# Antibody mutations against telomeric repeat-binding factor 2

The target is telomeric repeat-binding factor 2: MFFACGCSKEKNELNNNEINKTEIEKTQNISKFPEEIVLVDEDNLQINAISKDFVNNEGQILLKIINKSDEKFTISLDKLYFSEIEKKANLLCEIDSNSTINEYIKIEDIHSLEDLNDKIEGAFILNGNENNQYKFLFKT

The starting antibody Fv, numbered sequentially along each chain: VH: QVQLQQSGAELVRPGTSVKVSCKASGYTFTDYQIEWIKQRPGQGLEWIGVIYPYSGIANYNEKFRVKATLTADKSSSTAYMQLSSLTSDDSAVYFCARGDYGYWGQGTLVTVSA VL: DIVMTQAAPSVPVTPGESVSISCRSSKSFDAGYPIRYLFWFLQRPGQSPQVLIYRASRRHSGVPDRFSGSGSGTAFTLRISRVEAEDVGVYYCMQEVRFPYTFGSGTRLEIK

Here is the predicted structure of the unmutated complex.
């Protein structure tokens, strides 16, 4: 499968000795978290982590954010921890009413994918119009 | 050395405004929130709100939403709290603290006197 | 708002003894997923508060190991073993689980 040719966009690519996905799922369900992790699941808001990547000495977590409400929000991150170790992370985006976006959390001081382990916790801050403000805690 | 240095004591009259400053040094100002806390003489601690210097977003205790305005100036690494329409109930020591609470300003005494 | 209750306004203690200070929240912090943004602070006379414990049980840098925090749900405890004279002051719990952040009313630790 692979090795990438130095490109920034990467496909999951291995050589021709591909592993049976059914057997991998059985084996990996013992110790691995799912590819998509639910962080927030509220009536009007869902935030899922889709993937974790390490690109150019920066950790990245891709989020899918679904705003089911009639209100536009600015979304930011309060704190982010991996295995109870705080990492500096940045998220600042806007999401329109009744819409879905994908957005990255960018995480500093990451030197390998092992730093981005599956014990994630933190909080999202949502600020809407007219001083509507919410904090959503998450822990995996 | 991380330090939060607050502006000096204020003696002011009812109905006026005051602006308290909190100058940060020894760390990257935009990496941490700044929390503001009120303590009346002989009383406990009350959370006023938080400013996120990176984004400029502030979140307030509703009790203080009309009273306090939180701002941050990235170029001077300084957070500000403005208190408006002052009354005797606003007489207190006001603290700023970094968002991890590991570093606190020394407090600013505001005295509102008729 | 989440109310943080410290039922004891003061606790007398003899130096060298151990003491526990209690804090109770009006809402559970860990119904199924324990996120415990609970802090303990000490404010000595004439000083700014200082953090002792964060995330309910983690000692802040430089805090002696005779301070420990524990608890879950609605009930939290700060334990101070082998109390020393410099431990005199007012101890506050505080939550950052939900806006607005709220402090307990404080517990004064008194020697003798």
């Amino acid at each position: 499968m692979f090795f990438a040719c130095g490109c920034s966009k990467e496909k999951n690519e291995l050589n021709n000795n591909e592993i049976n996905k059914t057997e991998i799922e059985k084996t990996q369900n013992i110790s691995k978290f799912p590819e998509e992790i639910v962080l927030v699941d509220e009536d009007n808001l869902q935030i899922n982590a889709i993937s974790k990547d390490f690109v150019n000495n920066e950790g990245q977590i891709l989020l899918k954010i679904i705003n089911k409400s009639d209100e536009k929000f600015t979304i930011s991150l309060d704190k982010l921890y991996f295995s109870e170790i705080e990492k500096k992370a940045n998220l600042l985006c806007e999401i329109d009413s009744n819409s879905t976006i994908n957005e990255y959390i960018k995480i500093e001081d990451i030197h390998s994918l092992e730093d981005l382990n599956d014990k994630i916790e933190g909080a999202f801050i949502l600020n809407g119009n007219e001083n509507n403000q919410y904090k959503f805690l998450f822990k995996t | 050395q991380v330090q939060l240095q607050q502006s000096g004591a204020e003696l002011v009259r009812p109905g006026t405004s005051v602006k308290v400053s909190c100058k940060a040094s020894g760390y990257t100002f935009t990496d941490y929130q700044i929390e503001w806390i009120k303590q009346r003489p002989g009383q406990g601690l009350e959370w006023i709100g938080v400013i996120y210097p990176y984004s400029g977003i502030a979140n307030y205790n509703e009790k203080f939403r009309v009273k306090a305005t939180l701002t941050a100036d990235k170029s001077s690494s300084t957070a500000y709290m403005q208190l408006s329409s002052l009354t005797s109930d606003d007489s207190a020591v006001y603290f700023c603290a970094r968002g991890d609470y590991g570093y606190w300003g020394q407090g600013t005494l505001v005295t509102v006197s008729a | 708002d989440i109310v943080m209750t410290q039922a004891a306004p003061s606790v007398p203690v003899t130096p060298g003894e151990s003491v526990s200070i209690s804090c109770r929240s009006s809402k559970s912090f860990d119904a199924g997923y324990p996120i415990r943004y609970l802090f303990w602070f000490l404010q000595r006379p004439g000083q700014s508060p200082q953090v002792l414990i964060y995330r309910a049980s983690r000692r802040h840098s430089g805090v002696p190991d005779r301070f420990s925090g524990s608890g879950s749900g609605t009930a939290f405890t700060l334990r101070i073993s082998r109390v020393e004279a410099e431990d005199v002051g007012v101890y506050y719990c505080m939550q950052e689980v939900r806006f607005p952040y709220t402090f307990g009313s404080g517990t004064r630790l008194e020697i003798k």

All structures and outcomes described here are predicted by a model, and none is measured experimentally.

## Round 1: heavy D31E + light Y101W

Q: What happens with heavy D31E + light Y101W, in CDR-H1 and CDR-L3?

A: The pair is expected to hurt greatly, so the starting design remains the running best. Heavy D31 forms a salt bridge with target K88, and light Y101 hydrogen-bonds to target K135. With both enlarged, the model cannot place the antibody reliably. Glutamate's extra reach or the loss of the tyrosine hydroxyl could be responsible.

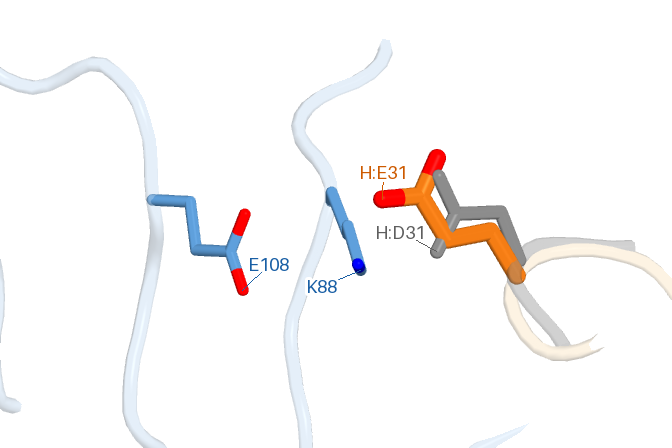
Heavy D31E overlaid on the earlier pose, with the old side chain gray, the new one orange, and target K88 and E108 blue. In every panel, a dashed line is a polar contact in that particular model; only those that persist from model to model count as bonds in the text.

## Round 2: heavy Q33R

Q: How does heavy Q33R, in CDR-H1, fare?

A: By the model, this variant is far less likely to bind, and it is dropped. The glutamine hydrogen-bonds to target D78, whereas arginine yields no dependable complex. A positive charge might seem to suit aspartate, but arginine may be too long here, or repelled by target K79.

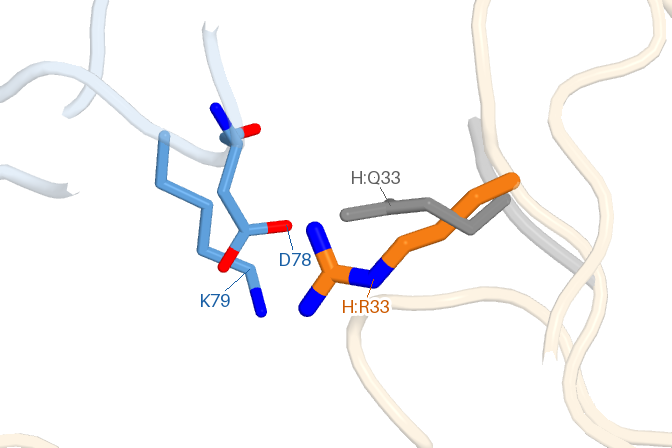
Heavy Q33R overlaid on the earlier pose, with target D78 and K79.

## Round 3: heavy Y52F + light R58K

Q: What comes of heavy Y52F + light R58K, in CDR-H2 and CDR-L2?

A: Together they are expected to hurt badly, and neither is kept. Heavy Y52 hydrogen-bonds to target D78, and light R58 forms a salt bridge with target E84. The variant's placement is uncertain. Phenylalanine lacks the bonding hydroxyl and lysine has less reach than arginine, so either mutation could be at fault.

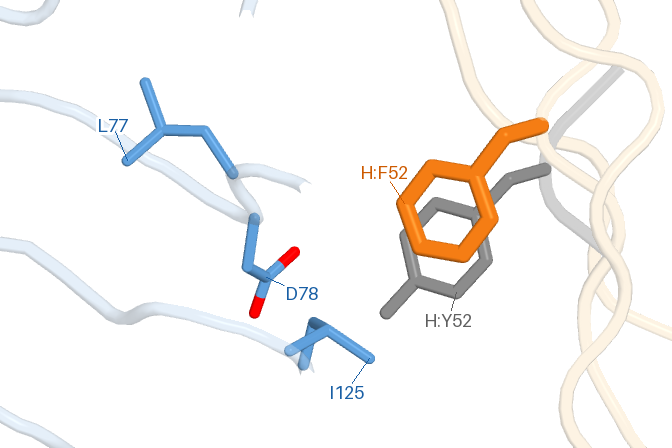
Heavy Y52F with target L77, D78 and I125.

## Round 4: light Y37P + light V97P

Q: What about light Y37P + light V97P, in CDR-L1 and CDR-L3?

A: Binding becomes much less likely, by the model, and the running best stands. Light Y37 rests against target K135 and L137, which light V97 only grazes. The variant has no trustworthy docking position. The prolines remove an aromatic surface and may distort both loops, though their effects cannot be separated.

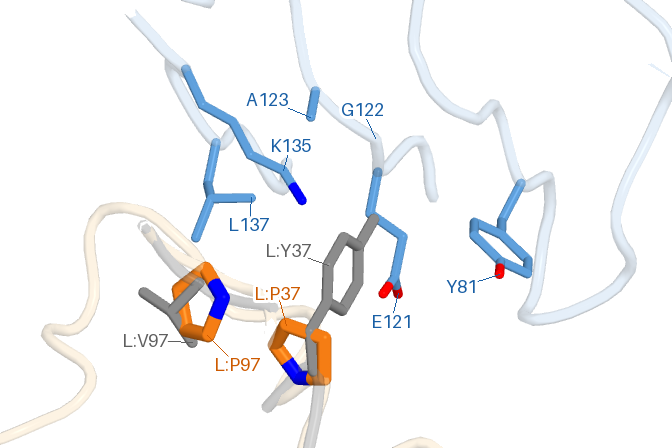
Light Y37P + light V97P overlaid on the earlier pose, with target Y81, E121, G122, A123, K135 and L137.

## Round 5: light F99Y

Q: What does light F99Y do in CDR-L3?

A: It is expected to hurt severely and is set aside. The phenylalanine nestles against target I125, Q133, Y134 and K135. Adding just a hydroxyl leaves the model unsure of the complex, perhaps because this patch offers it neither room nor a bonding partner.

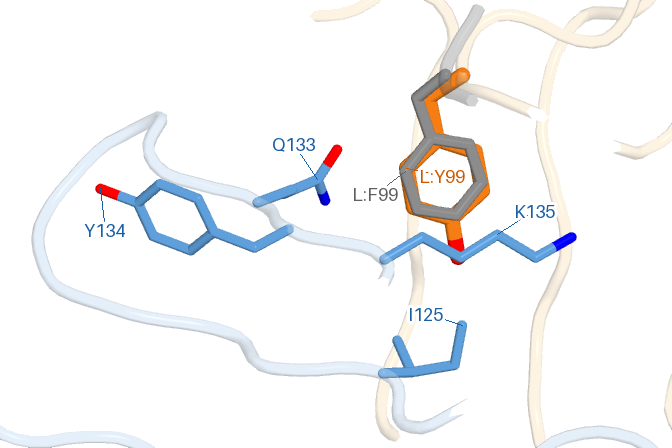
Light F99Y with target I125, Q133, Y134 and K135.

## Round 6: light F99D

Q: How does the same position respond to light F99D?

A: The antibody is far less likely to bind, by the model, so phenylalanine stays. Small, charged aspartate is a poor substitute for a ring lying across target I125 and Q133 to K135, and no reliable arrangement emerges. Both substitutions suggest that this patch prefers a closely fitting nonpolar group.

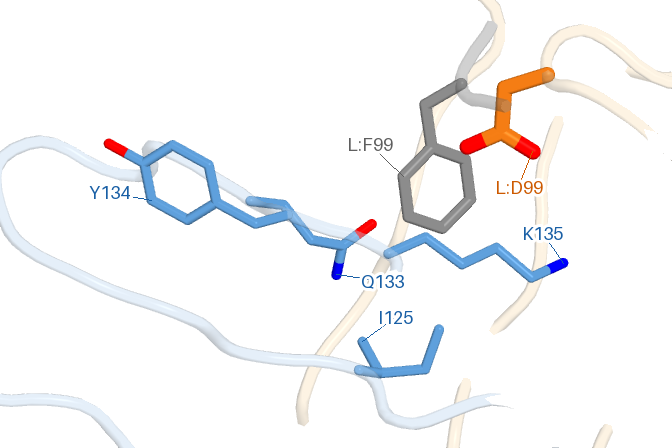
Light F99D with target I125, Q133, Y134 and K135.

## Round 7: light D30E + light P34W

Q: What follows from light D30E + light P34W, both in CDR-L1?

A: The pair is expected to help, and this design becomes the running best. Light position 30 has no lasting target contact before or after. Light P34 brushes target K139, while the tryptophan finds no steady partner. Elsewhere, light R36 approaches the like-charged target K139, and heavy D31 stops resting against target K88. These contacts do not explain the gain, and neither mutation can be credited alone.

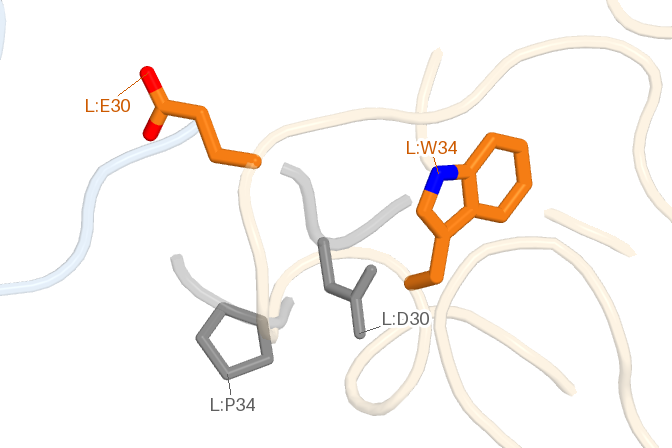
Light D30E + light P34W, with the old binder overlaid on the new pose and no target residue near enough to draw.

## Round 8: light F39L

Q: What is the effect of light F39L, in CDR-L1?

A: It is expected to hurt greatly and is discarded. The phenylalanine makes only glancing contact with target K79, yet with leucine the model cannot settle on a complex. The ring may support the surrounding antibody loops, a role its target contact would not reveal.

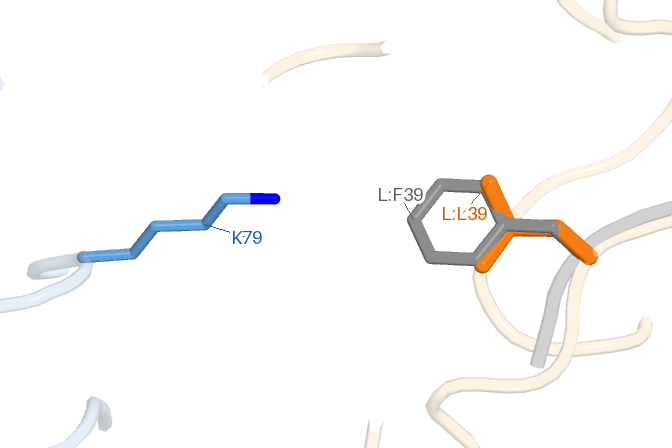
Light F39L overlaid on the earlier pose, with target K79.

## Round 9: light Y33P

Q: How does light Y33P, in CDR-L1, compare with the running best?

A: It is much less likely to bind, by the model, and is not kept. Tyrosine lies against target L137, F138 and K139, but proline no longer reaches F138. At target K88, heavy D31 regains packing and a salt bridge, while heavy Y32 loses packing and a hydrogen bond. The missing ring and a shifted fit plausibly account for the decline.

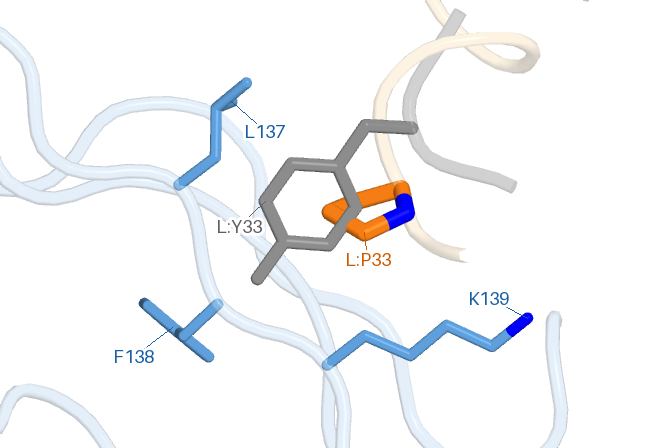
Light Y33P with target L137, F138 and K139.

## Round 10: light Y101K

Q: Where does light Y101K, in CDR-L3, lead?

A: The mutation is expected to hurt badly, so tyrosine stays. Light Y101 hydrogen-bonds to target K135, and the lysine variant cannot be positioned with confidence. Repulsion between the lysines may contribute, although the tryptophan in round 1 shares a simpler feature with this mutation: loss of the hydroxyl.

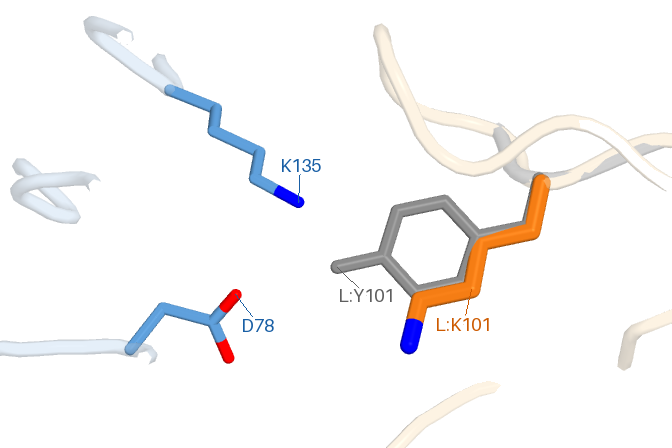
Light Y101K overlaid on the earlier pose, with target D78 and K135.

## Round 11: heavy Y52L

Q: What does the model make of heavy Y52L, in CDR-H2?

A: It finds binding far less likely, and the running best is unchanged. Leucine cannot supply the tyrosine's hydrogen bond to target D78, and the complex becomes uncertain. Phenylalanine in round 3 also lacks the hydroxyl, which suggests that this bond matters.

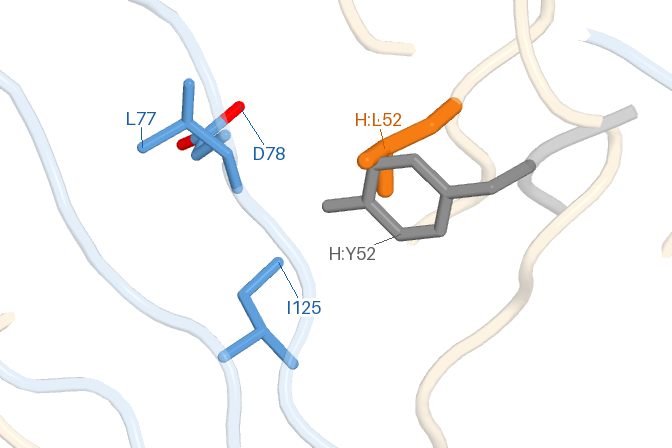
Heavy Y52L with target L77, D78 and I125.

## Round 12: heavy D31N + heavy N59H

Q: How does heavy D31N + heavy N59H, in CDR-H1 and CDR-H2, turn out?

A: The combination is expected to hurt severely and is dropped. Heavy D31 now sits near the like-charged target E108, while heavy N59 hydrogen-bonds to target N127 and Q133. The variant has no dependable placement. Any relief from removing the charge may be outweighed by histidine disturbing those bonds, but neither mutation is tested alone.

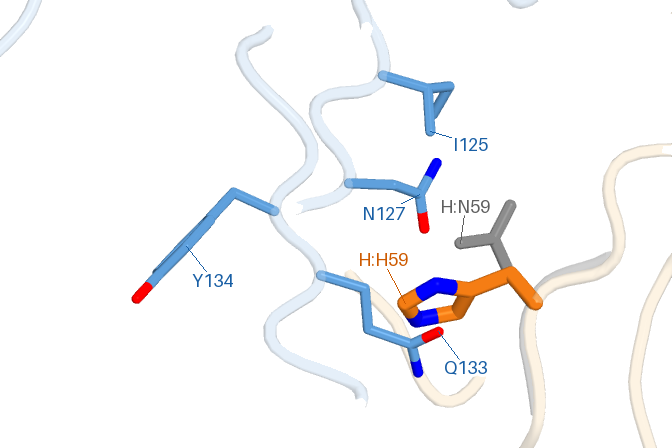
Heavy N59H overlaid on the earlier pose, with target I125, N127, Q133 and Y134.

## Round 13: heavy S55H

Q: What happens with heavy S55H, in CDR-H2?

A: The design is more likely to bind, by the model, and becomes the running best. Serine contacts target L92, and histidine keeps that contact while also reaching target S76. Heavy Y52 additionally settles against target I125. The larger ring probably fills space that serine leaves open.

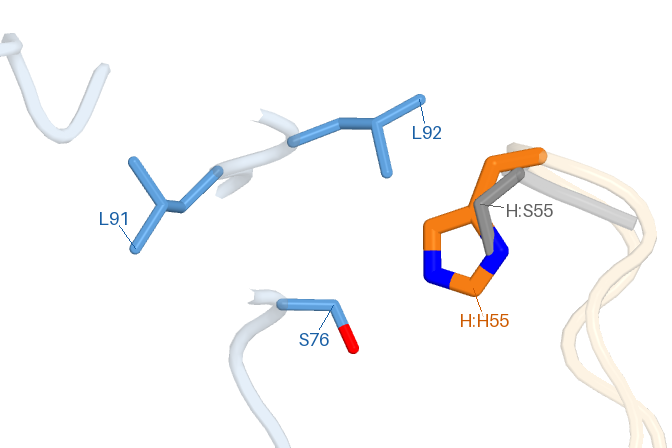
Heavy S55H with target S76, L91 and L92.

## Round 14: light G32S

Q: How does light G32S, in CDR-L1, fare?

A: It is expected to help and joins the running best. Neither glycine nor serine contacts the target steadily. However, light Y33 gains a hydrogen bond to the backbone of target L137, and light R36 leaves target K139 and lies against target Y81. Light R55 switches its salt bridge from target E121 to E84, which light R58 releases. Replacing flexible glycine may favor a loop shape that positions its neighbors better.

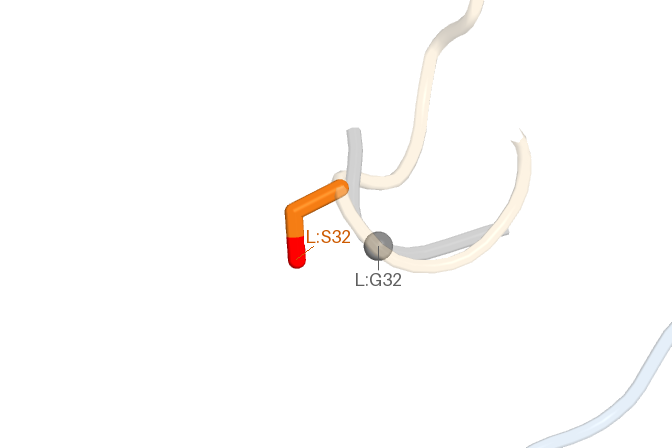
Light G32S, with no target residue near enough to draw.

## Round 15: heavy I57L

Q: What comes of heavy I57L, in CDR-H2?

A: The variant is about as likely to bind, by the model, so isoleucine stays. Isoleucine skims target T74, L92 and N127, while leucine skims T74, S76 and L92. Light Y37 loses a hydrogen bond to the backbone of target G122. Such loose contact seems to tolerate either isomer.

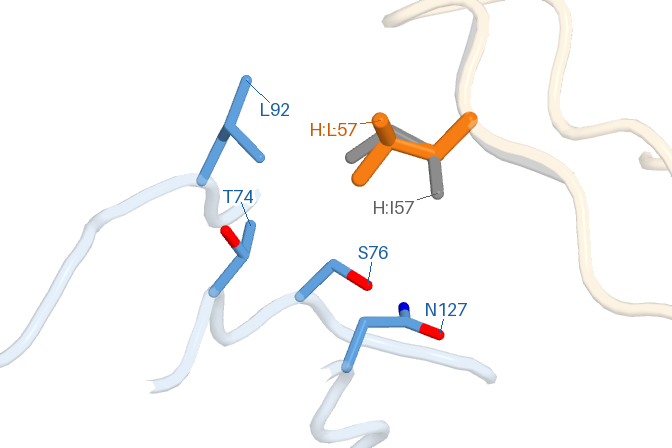
Heavy I57L with target T74, S76, L92 and N127.

## The final design: light D30E + light G32S + light P34W + heavy S55H

The overall best comes from round 14 and is far more likely to bind than the start, by the model. In its confidently predicted interface, light W34 now rests against target L137.

Its sequence: VH: QVQLQQSGAELVRPGTSVKVSCKASGYTFTDYQIEWIKQRPGQGLEWIGVIYPYHGIANYNEKFRVKATLTADKSSSTAYMQLSSLTSDDSAVYFCARGDYGYWGQGTLVTVSA VL: DIVMTQAAPSVPVTPGESVSISCRSSKSFEASYWIRYLFWFLQRPGQSPQVLIYRASRRHSGVPDRFSGSGSGTAFTLRISRVEAEDVGVYYCMQEVRFPYTFGSGTRLEIK

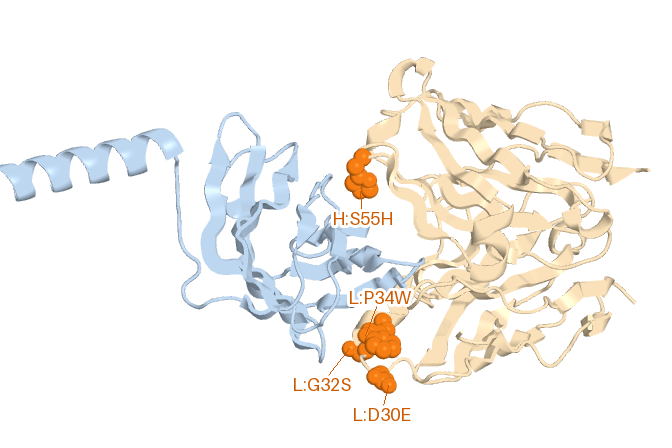
The whole final complex, with the target pale blue, the binder pale orange, and side chains that differ from the start as orange spheres.

## What this target wants from a binder

On the heavy chain, the predictions favor well-fitted hydrogen-bonding groups: Q33 and Y52 for target D78, and probably N59 for target N127 and Q133. Histidine suits heavy position 55, beside target S76 and L92.

On the light chain, they favor aromatics: nonpolar F99 against target I125 and Y134, Y33 along target L137 to K139, Y37 beside target L137, and Y101 bonding to target K135. Positive light R36 and R55 meet the acidic patch formed by target E84 and E121.

The predictions argue against introducing charge at heavy 33 or light 99 and 101, adding a hydroxyl to light F99, or replacing contacting rings with proline or leucine. Positions with little direct contact also deserve care: light F39 appears best left alone, while light G32S and the pair light D30E + light P34W are expected to help, possibly by reshaping CDR-L1.